# Lab notebook: a helical minibinder against a bacterial pyrophosphokinase

The target is 2-amino-4-hydroxy-6-hydroxymethyldihydropteridine pyrophosphokinase from Hyphomicrobiales.

Target sequence: MTKDATSGARPAPTEIGLGFGSNVGDKKANLFRAMERVFAGPEIEFVEASSVWRTAPWGYLDQDWFANACAIGRTTLSPEEALAFTQSVEEELGREETFRWGPRVIDVDILYLGDARIASERLVIPHREMFNRAFVLTPLAEIRPDLTLDGRSIRQAAARTGEQGFSRLAPPWRPGPDN

Starting binder, 70 residues: SREERIRELEREIEAIDKILEEIEAILSYYRETGLRKTPGGAEIYEEKKREFIYYQKEINRLWDELDRLQ

Folding the sequences together gives this model.
Amino acid sequence: MTKDATSGARPAPTEIGLGFGSNVGDKKANLFRAMERVFAGPEIEFVEASSVWRTAPWGYLDQDWFANACAIGRTTLSPEEALAFTQSVEEELGREETFRWGPRVIDVDILYLGDARIASERLVIPHREMFNRAFVLTPLAEIRPDLTLDGRSIRQAAARTGEQGFSRLAPPWRPGPDN
Amino acid sequence: SREERIRELEREIEAIDKILEEIEAILSYYRETGLRKTPGGAEIYEEKKREFIYYQKEINRLWDELDRLQ
């Protein structure tokens, strides 16, 4: 078996966890467009996506709620390259709206990148706030319940934060023809 | 059959999802226009919030059943 005739030229891809959120417009469509853009090119190979969840922090309906999902990919991008890439997707989808200064259409957050630990002004990996966010933990636990980040179990963290006010909005996104 | 129940659940989930979208649009409209701060509007707004919660519980129940069949 050969890794190929070019073995050793390129490092093995690393698992990347991504969080997606939208609270304006057609929230489900925004998430699907974001996933389509993230996984269409060679930057990040699609592995798996969670269901899309309707999330209302603390169960209150006095403000618009979010659609949230997580997805898993594999990538050879560095942490800084991954950040630049996800930011470019957010910017592209924002430009497709007519309101440059309006609310952001989509958030694409890097939750983790393999075992990397980054703590800079621009980027914190694992994501600084993910263990306080049920809207990240619930969809992540759906697809990676046995994941441990910084010694913390995703399954246990999701159980601690609860799911009050959450419901599923759509089945997982898949590459290719529409859902 | 199992397949028939799955398709039925998918149709019911879709129908309730459209109801939830409609209620959300109404809630958003009342927030944006300030109608929820008028006496009549406040009553309607609270009633729609209760309807939203009712259908949210219903759709969750259907999703749970769908998961068990898959």
């Amino acid at each position: 078996m050969t890794k190929d005739a070019t073995s050793g030229a390129r490092p093995a891809p690393t698992e990347i966890g991504l969080g997606f959120g939208s609270n304006v417009g057609d929230k489900k469509a925004n998430l699907f467009r974001a996933m389509e853009r993230v996984f269409a090119g060679p930057e990040i190979e699609f592995v798996e996506a969670s269901s899309v969840w309707r999330t209302a922090p603390w169960g209150y309906l006095d403000q618009d709620w979010f659609a949230n999902a997580c997805a898993i990919g594999r990538t050879t991008l560095s942490p800084e390259e991954a950040l630049a890439f996800t930011q470019s997707v957010e910017e592209e989808l924002g430009r497709e709206e007519t309101f440059r200064w309006g609310p952001r259409v989509i958030d694409v957050d890097i939750l983790y990148l393999g075992d990397a630990r980054i703590a800079s002004e621009r980027l914190v990996i694992p994501h600084r706030e993910m263990f306080n966010r049920a809207f990240v933990l619930t969809p992540l636990a759906e697809i990676r319940p046995d994941l441990t980040l910084d010694g913390r179990s995703i399954r246990q963290a999701a159980a601690r934060t609860g799911e009050q006010g959450f419901s599923r909005l759509a089945p997982p996104w898949r590459p290719g023809p529409d859902n | 059959s199992r397949e028939e129940r799955i398709r039925e659940l998918e149709r019911e989930i879709e129908a309730i999802d459209k109801i939830l979208e409609e209620i959300e649009a109404i809630l958003s409209y009342y927030r944006e226009t300030g109608l929820r701060k008028t006496p009549g509007g406040a009553e309607i707004y609270e009633e729609k919030k209760r309807e939203f919660i009712y259908y949210q519980k219903e759709i969750n129940r259907l999703w749970d059943e769908l998961d068990r069949l898959q």

The structures and outcomes below are all computed, each outcome coming from a comparison of modelled interfaces; nothing here was measured.

## Round 1: lysine 49 to arginine

The substitution is lysine 49 to arginine, in the binder's second helix. The prediction sees no real difference from the starting design, which stays the reference. Neither version is placed on the target with any reliability, so there are no trustworthy contacts to compare. The change itself is conservative: both side chains are long and positively charged.

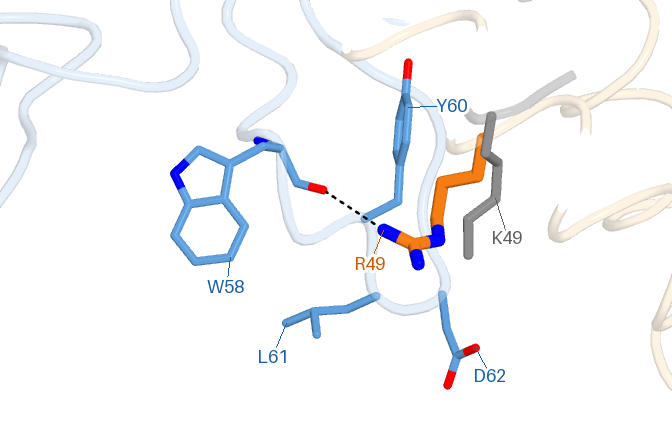
Lysine 49 to arginine, with the old side chain in gray, the new one in orange and target residues Trp58, Tyr60, Leu61 and Asp62 in blue. These views use one predicted model apiece and draw its polar contacts as dashes; the discussion ignores those that don't recur across predictions.

## Round 2: serine 28 to alanine

Serine 28, in the first helix of the binder, becomes alanine. The result is level with the reference, which is kept. The substitution removes a small hydroxyl group, but the model again cannot settle on how the binder sits, before or after. The round therefore says little about what position 28 does at the interface.

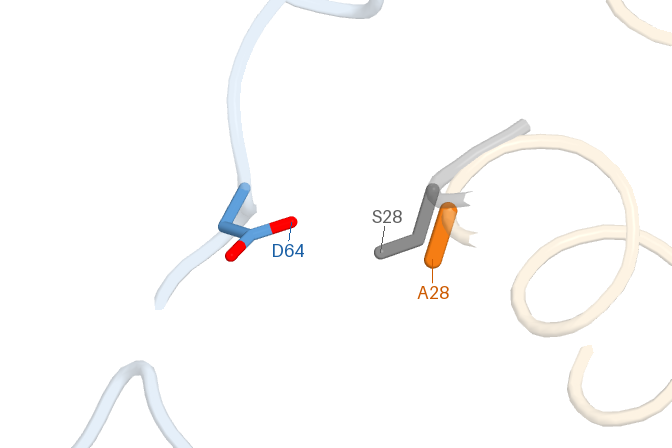
Serine 28 to alanine, shown with target residue Asp64.

## Round 3: glutamine 56 to alanine

Here glutamine 56, in the binder's second helix, is replaced by alanine. The new design is predicted to bind much more tightly, and it becomes the reference. With glutamine there was no dependable placement on the target; with alanine there is one, and Ala56 rests against the target's Gly165. A likely reason is size: a short side chain lets the helix come close to a glycine, where a longer one could hold it off.

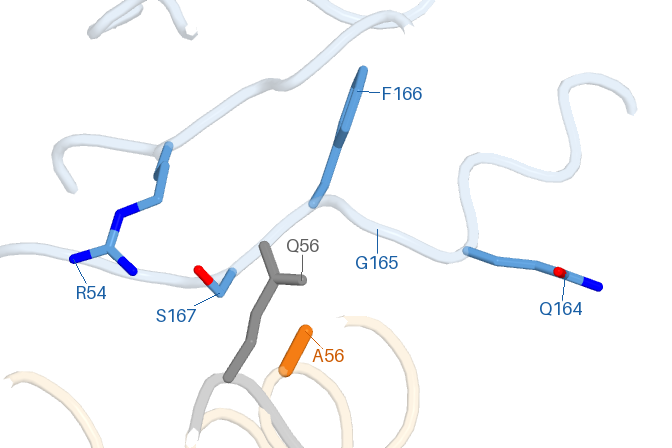
Glutamine 56 to alanine, shown with target residues Arg54, Gln164, Gly165, Phe166 and Ser167.

## Round 4: alanine 56 to valine

The same position is tried again, now alanine 56 to valine. This version comes out behind in the prediction, so alanine stays in the reference. Val56 still touches the target's Gly165, but two neighbors on the same helix lose their hold: Ile53 no longer packs against the target's Gln164, and the side chain of Asn60 no longer hydrogen-bonds to the backbone of the target's Arg168. Valine's extra bulk may be enough to shift the helix slightly.

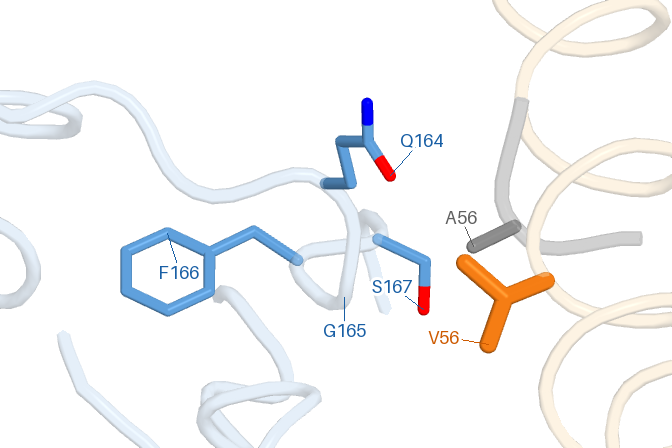
Alanine 56 to valine, shown with target residues Gln164, Gly165, Phe166 and Ser167.

## Round 5: isoleucine 53 to phenylalanine

Isoleucine 53, in the second helix, is changed to phenylalanine. The variant is expected to be a weaker binder than the reference, and it is set aside. Isoleucine packs against the target's Gln164. Phenylalanine keeps that contact and adds Leu61 and Gly165 of the target, so the contacts alone do not explain the loss. Perhaps the larger ring fits less comfortably in the space isoleucine fills.

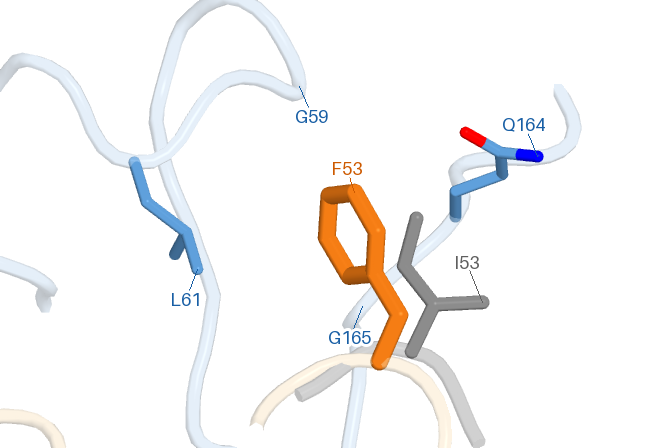
Isoleucine 53 to phenylalanine, shown with target residues Gly59, Leu61, Gln164 and Gly165.

## Round 6: lysine 49 to asparagine

Position 49 returns, this time as lysine 49 to asparagine. The variant is predicted to bind much more weakly, and the reference is unchanged. Now that the binder has a defined placement, Lys49 can be seen lying against the target's Trp58. Asparagine makes no lasting contact with the target. The probable cause is reach: asparagine is too short to replace the long lysine chain against that aromatic ring.

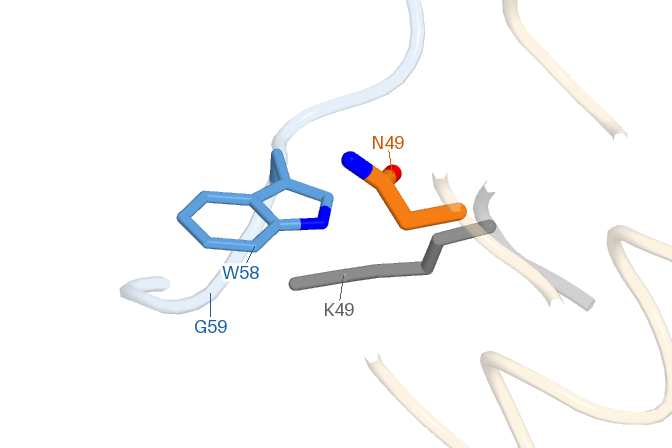
Lysine 49 to asparagine, shown with target residues Trp58 and Gly59.

## Round 7: leucine 27 to methionine

Leucine 27, in the first helix, becomes methionine. The two designs are predicted to be about equal, and the reference keeps its leucine. Both side chains pack against the target's Trp58, and with methionine the binder's Ile53 reaches that tryptophan too. One greasy side chain of similar size has replaced another, which fits the lack of change.

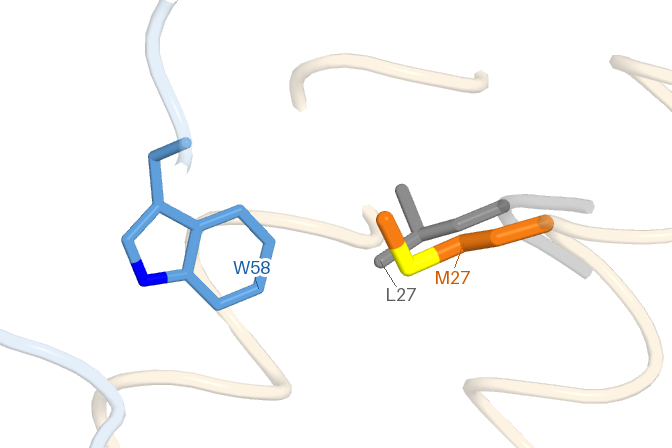
Leucine 27 to methionine, shown with target residue Trp58.

## Round 8: glutamate 21 to tyrosine and lysine 49 to threonine

Two substitutions are made together: glutamate 21 to tyrosine in the first helix, and lysine 49 to threonine in the second. The pair falls behind the reference in the prediction and is not kept. Glu21 had only a marginal contact with the target's Arg54, and Tyr21 has no stable one. Lys49 loses its packing against the target's Trp58, since threonine touches nothing consistently. The loss at position 49 resembles the one seen with asparagine, but the round cannot divide the blame between the two changes.

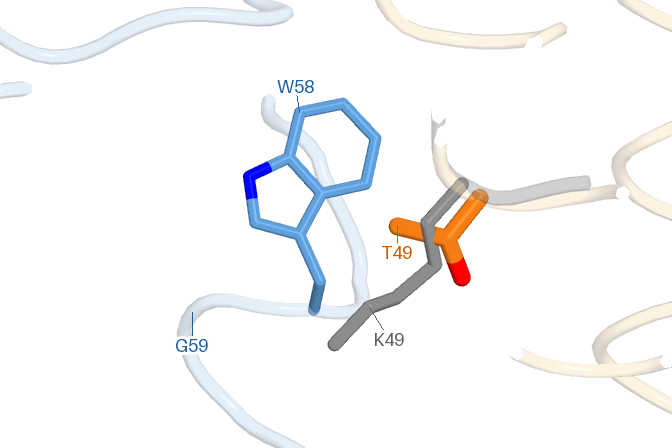
Lysine 49 to threonine, shown with target residues Trp58 and Gly59.

## Round 9: phenylalanine 52 to glutamine

Phenylalanine 52, in the second helix, is replaced by glutamine. The variant comes out ahead in the prediction and becomes the reference. This is surprising at the position itself: Phe52 packed against the target's Arg54, Trp58 and Gly165, while Gln52 makes only light contact with Gly165. The gains lie elsewhere. The side chain of the binder's Arg31 now hydrogen-bonds to the backbone of the target's Gln63, and Lys57 packs against the target's Gln164. Removing a bulky ring may let the binder settle into a position where these other residues can reach.

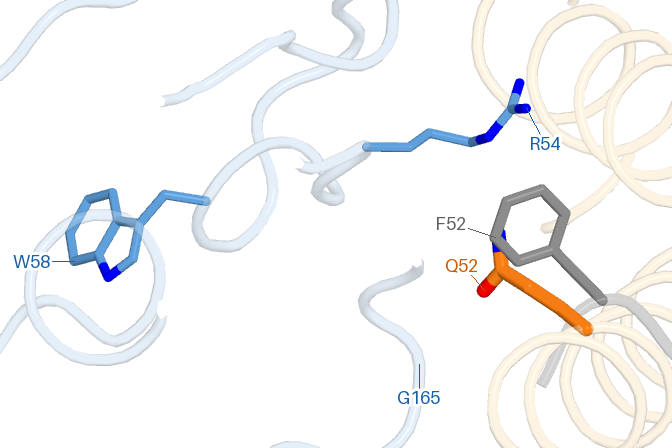
Phenylalanine 52 to glutamine, shown with target residues Arg54, Trp58 and Gly165.

## Round 10: glutamate 24 to tryptophan and lysine 49 to arginine

This round combines glutamate 24 to tryptophan, in the first helix, with lysine 49 to arginine, in the second. The double variant is expected to be a stronger binder, and both changes enter the reference. Glu24 packed only against the target's Trp65; Trp24 covers Arg54, Ala56 and Trp65. In the previous reference Lys49 had no stable contact, and Arg49 now grazes the target's Ala56. Arg31 also packs against the target's Gln63. The wide aromatic surface of tryptophan plausibly helps, but with both changes made at once, neither can be given the credit.

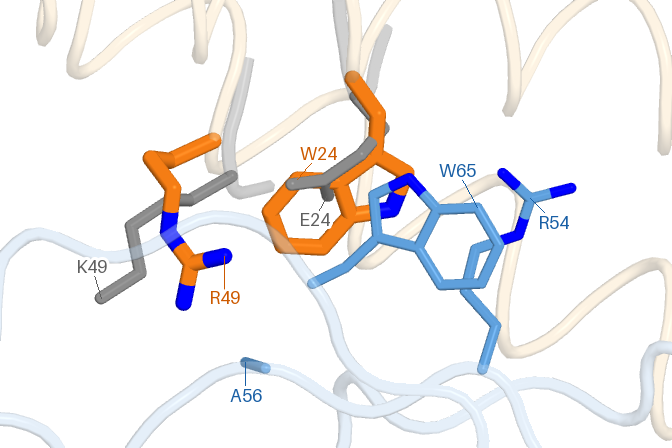
Glutamate 24 to tryptophan and lysine 49 to arginine, shown with target residues Arg54, Ala56 and Trp65.

## Round 11: lysine 57 to glutamate

Lysine 57, in the second helix, becomes glutamate, which reverses its charge. The prediction barely distinguishes the two, and the reference keeps lysine. Lys57 packs against the target's Gln164, while Glu57 makes only a slight contact there. Because Gln164 is uncharged, the sign of the charge may matter little at this spot.

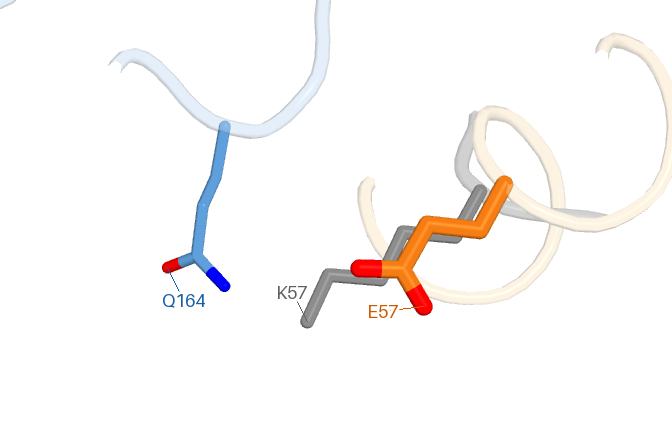
Lysine 57 to glutamate, shown with target residue Gln164.

## Round 12: arginine 49 to leucine

Arginine 49 is changed to leucine. Neither design is predicted to bind better than the other, so arginine stays in the reference. Arg49 had only a weak contact with the target's Ala56; Leu49 instead packs against the target's Tyr60. Meanwhile the side chain of Arg31 loses its hydrogen bond to the backbone of the target's Gln63. A greasy contact gained and a polar one lost may roughly cancel.

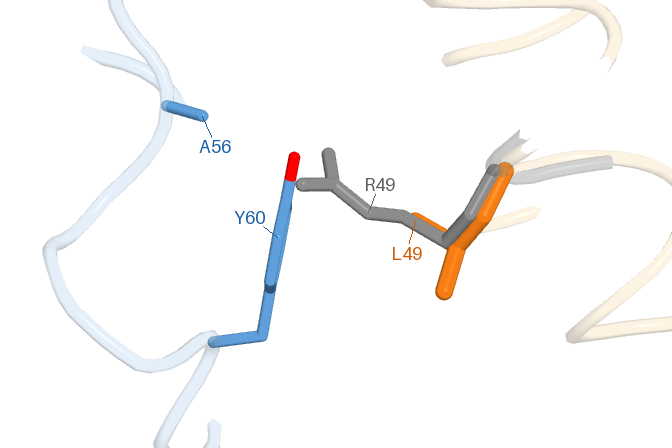
Arginine 49 to leucine, shown with target residues Ala56 and Tyr60.

## Round 13: leucine 20 to tyrosine

Leucine 20, in the first helix, is replaced by tyrosine. The variant is predicted to be a much weaker binder, and the reference stands. Leu20 has only a faint contact with the target's Ser167. Tyr20 does far more locally: it packs against the target's Arg54 and Ser167, and its side chain hydrogen-bonds to the backbone of Gly165. Binder Arg49 also forms a salt bridge with the target's Glu163. The cost falls on neighbors, as Trp24 leaves the target's Arg54 and Arg31 loses both its packing on Asp62 and its hydrogen bond to the backbone of Gln63. The larger side chain probably displaces an arrangement that worked better as a whole.

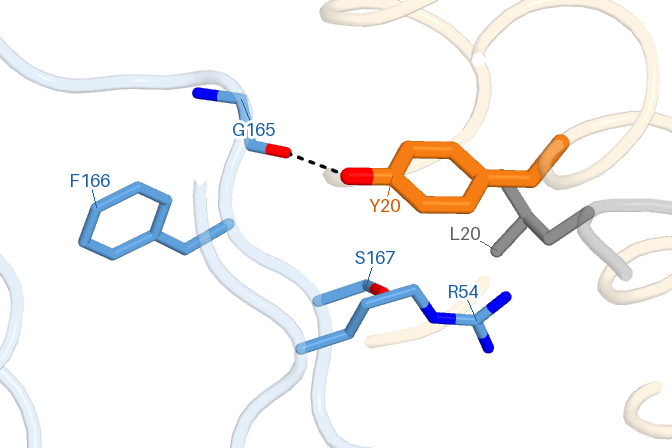
Leucine 20 to tyrosine, shown with target residues Arg54, Gly165, Phe166 and Ser167.

## Round 14: leucine 20 to aspartate and asparagine 60 to lysine

Leucine 20 becomes aspartate and, in the second helix, asparagine 60 becomes lysine. The pair comes out far behind in the prediction and is dropped. In the reference, the side chain of Asn60 hydrogen-bonds to the backbone of the target's Phe166 and Arg168. With both changes in place, the model no longer gives a dependable placement at all. Lysine would bring positive charge close to the target's Arg168, a plausible source of trouble, but the two effects cannot be separated.

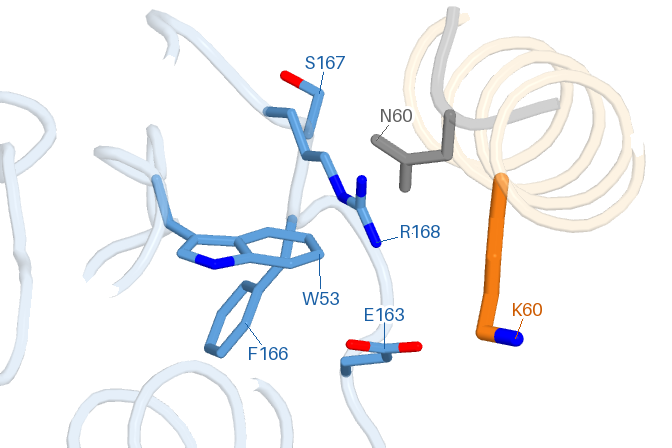
Asparagine 60 to lysine, shown with target residues Trp53, Glu163, Phe166, Ser167 and Arg168.

## Round 15: aspartate 17 to proline and aspartate 64 to glutamate

Aspartate 17, in the first helix, becomes proline, and the binder's aspartate 64, in the second, becomes glutamate. Together they are predicted to weaken binding greatly, and the reference is retained. Asp17 forms a salt bridge with the target's Arg54, and Pro17 has no stable contact. The binder's Asp64 forms one with the target's Arg168, and Glu64, though equally charged, only brushes it. Arg31 also leaves the target's Gln63, while Gln52 gains packing on Gly165. Losing two charge pairings is a reasonable explanation, though the share owed to each change is unknown.

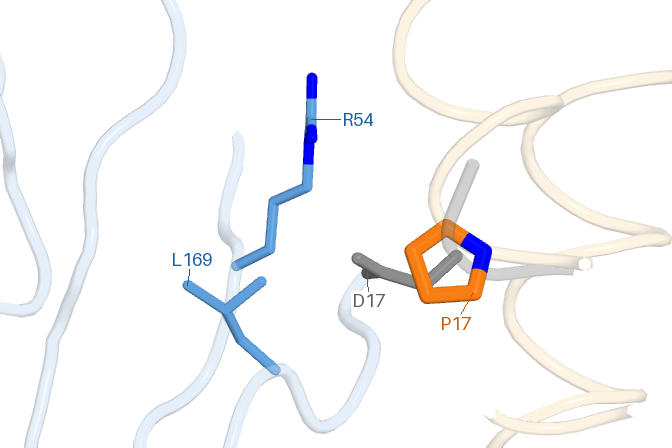
Aspartate 17 to proline, shown with target residues Arg54 and Leu169.

## Round 16: arginine 36 to asparagine

Arginine 36, in the loop after the first helix, is changed to asparagine. The prediction rates the two designs much alike, and arginine remains. Arg36 forms a salt bridge with the target's Asp62, which uncharged asparagine cannot do, and Arg31 also loses its packing on the target's Asp62 and Gln63. On contacts alone a penalty would be expected, and nothing in them explains why none appears.

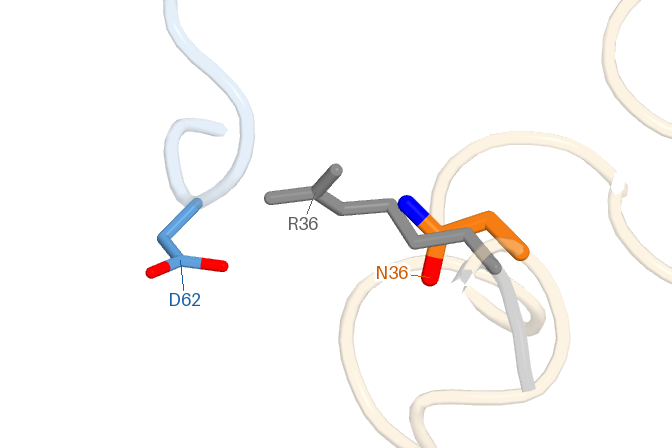
Arginine 36 to asparagine, shown with target residue Asp62.

## Round 17: tryptophan 24 to valine

Tryptophan 24 is replaced by valine. The variant is predicted to bind about as well as the reference, which is left as it was. Trp24 packs against the target's Arg54, Ala56 and Trp65; Val24 gives up only Ala56. Arg31 loses its packing on the target's Gln63, and the binder's Glu32 comes near the target's Asp64, a pairing of like charges. In return, Arg49 forms a salt bridge with the target's Glu163 and Gln52 packs on Gly165. These gains may offset the losses.

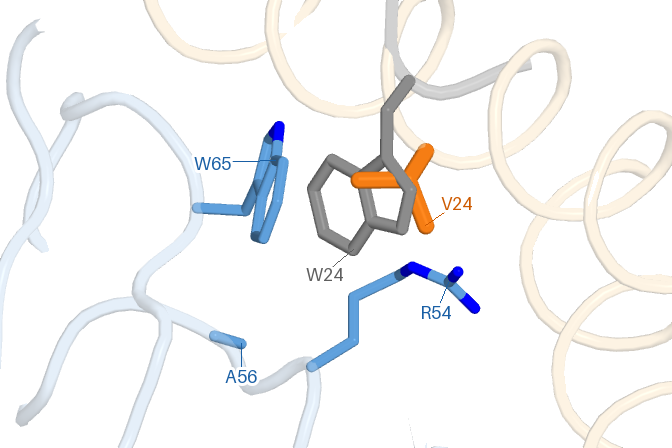
Tryptophan 24 to valine, shown with target residues Arg54, Ala56 and Trp65.

## The best design

The overall best is the reference set in round 10. It carries glutamine 56 to alanine, phenylalanine 52 to glutamine, glutamate 24 to tryptophan and lysine 49 to arginine, and it is expected to be a much stronger binder than the starting design.

Final binder: SREERIRELEREIEAIDKILEEIWAILSYYRETGLRKTPGGAEIYEEKRREQIYYAKEINRLWDELDRLQ

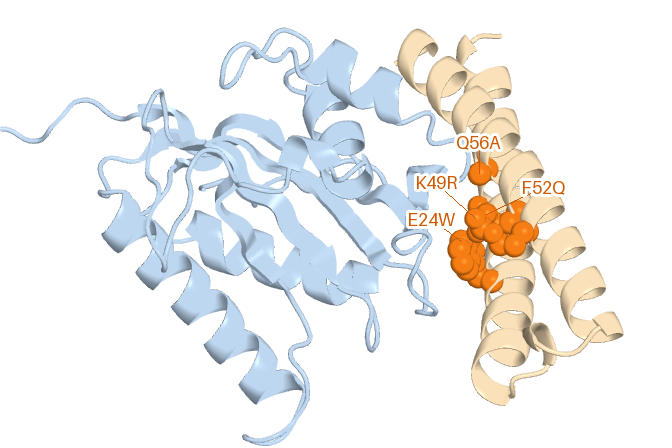
The whole final complex, with the target in pale blue, the binder in pale orange and the side chains that differ from the start as orange spheres.

## What this target wants from a binder

The predictions favor two helices that meet the target in different ways. The second helix lies along the stretch from Gln164 to Pro171 and needs a small residue where it passes Gly165. At position 56, alanine is favored over both glutamine and valine. Beside it, isoleucine 53 is favored over phenylalanine, and glutamine 52 over phenylalanine, so added bulk along this face is best avoided.

Further along that helix, the modelled interface is polar and charged. Asn60 hydrogen-bonds through its side chain to the backbone of Phe166 and Arg168, and the binder's Asp64 and Asp67 form salt bridges with the target's Arg168. Trp63 packs against Arg168, Ala170 and Pro171. Short acidic side chains look well suited to Arg168, and bringing positive charge there looks risky, although the changes at 60 and 64 were each tested only alongside another.

On the first helix, Asp17 pairs with the target's Arg54, and proline is a poor choice there, with the same caution about a paired test. Leucine 20 is best left alone: tyrosine by itself is predicted to be costly despite its new contacts. Position 24 faces Arg54 and Trp65 and accepts either tryptophan or valine, so a nonpolar side chain seems to suffice. Arg31 and Arg36 reach Asp62 and Gln63, yet the salt bridge from Arg36 appears dispensable.

Position 49 depends on its surroundings. Asparagine was costly while lysine lay against Trp58, but in the later design arginine and leucine score alike. Position 57 tolerates either charge. The broader lesson is that a new contact is worth having, in these predictions, only if the neighboring ones survive it.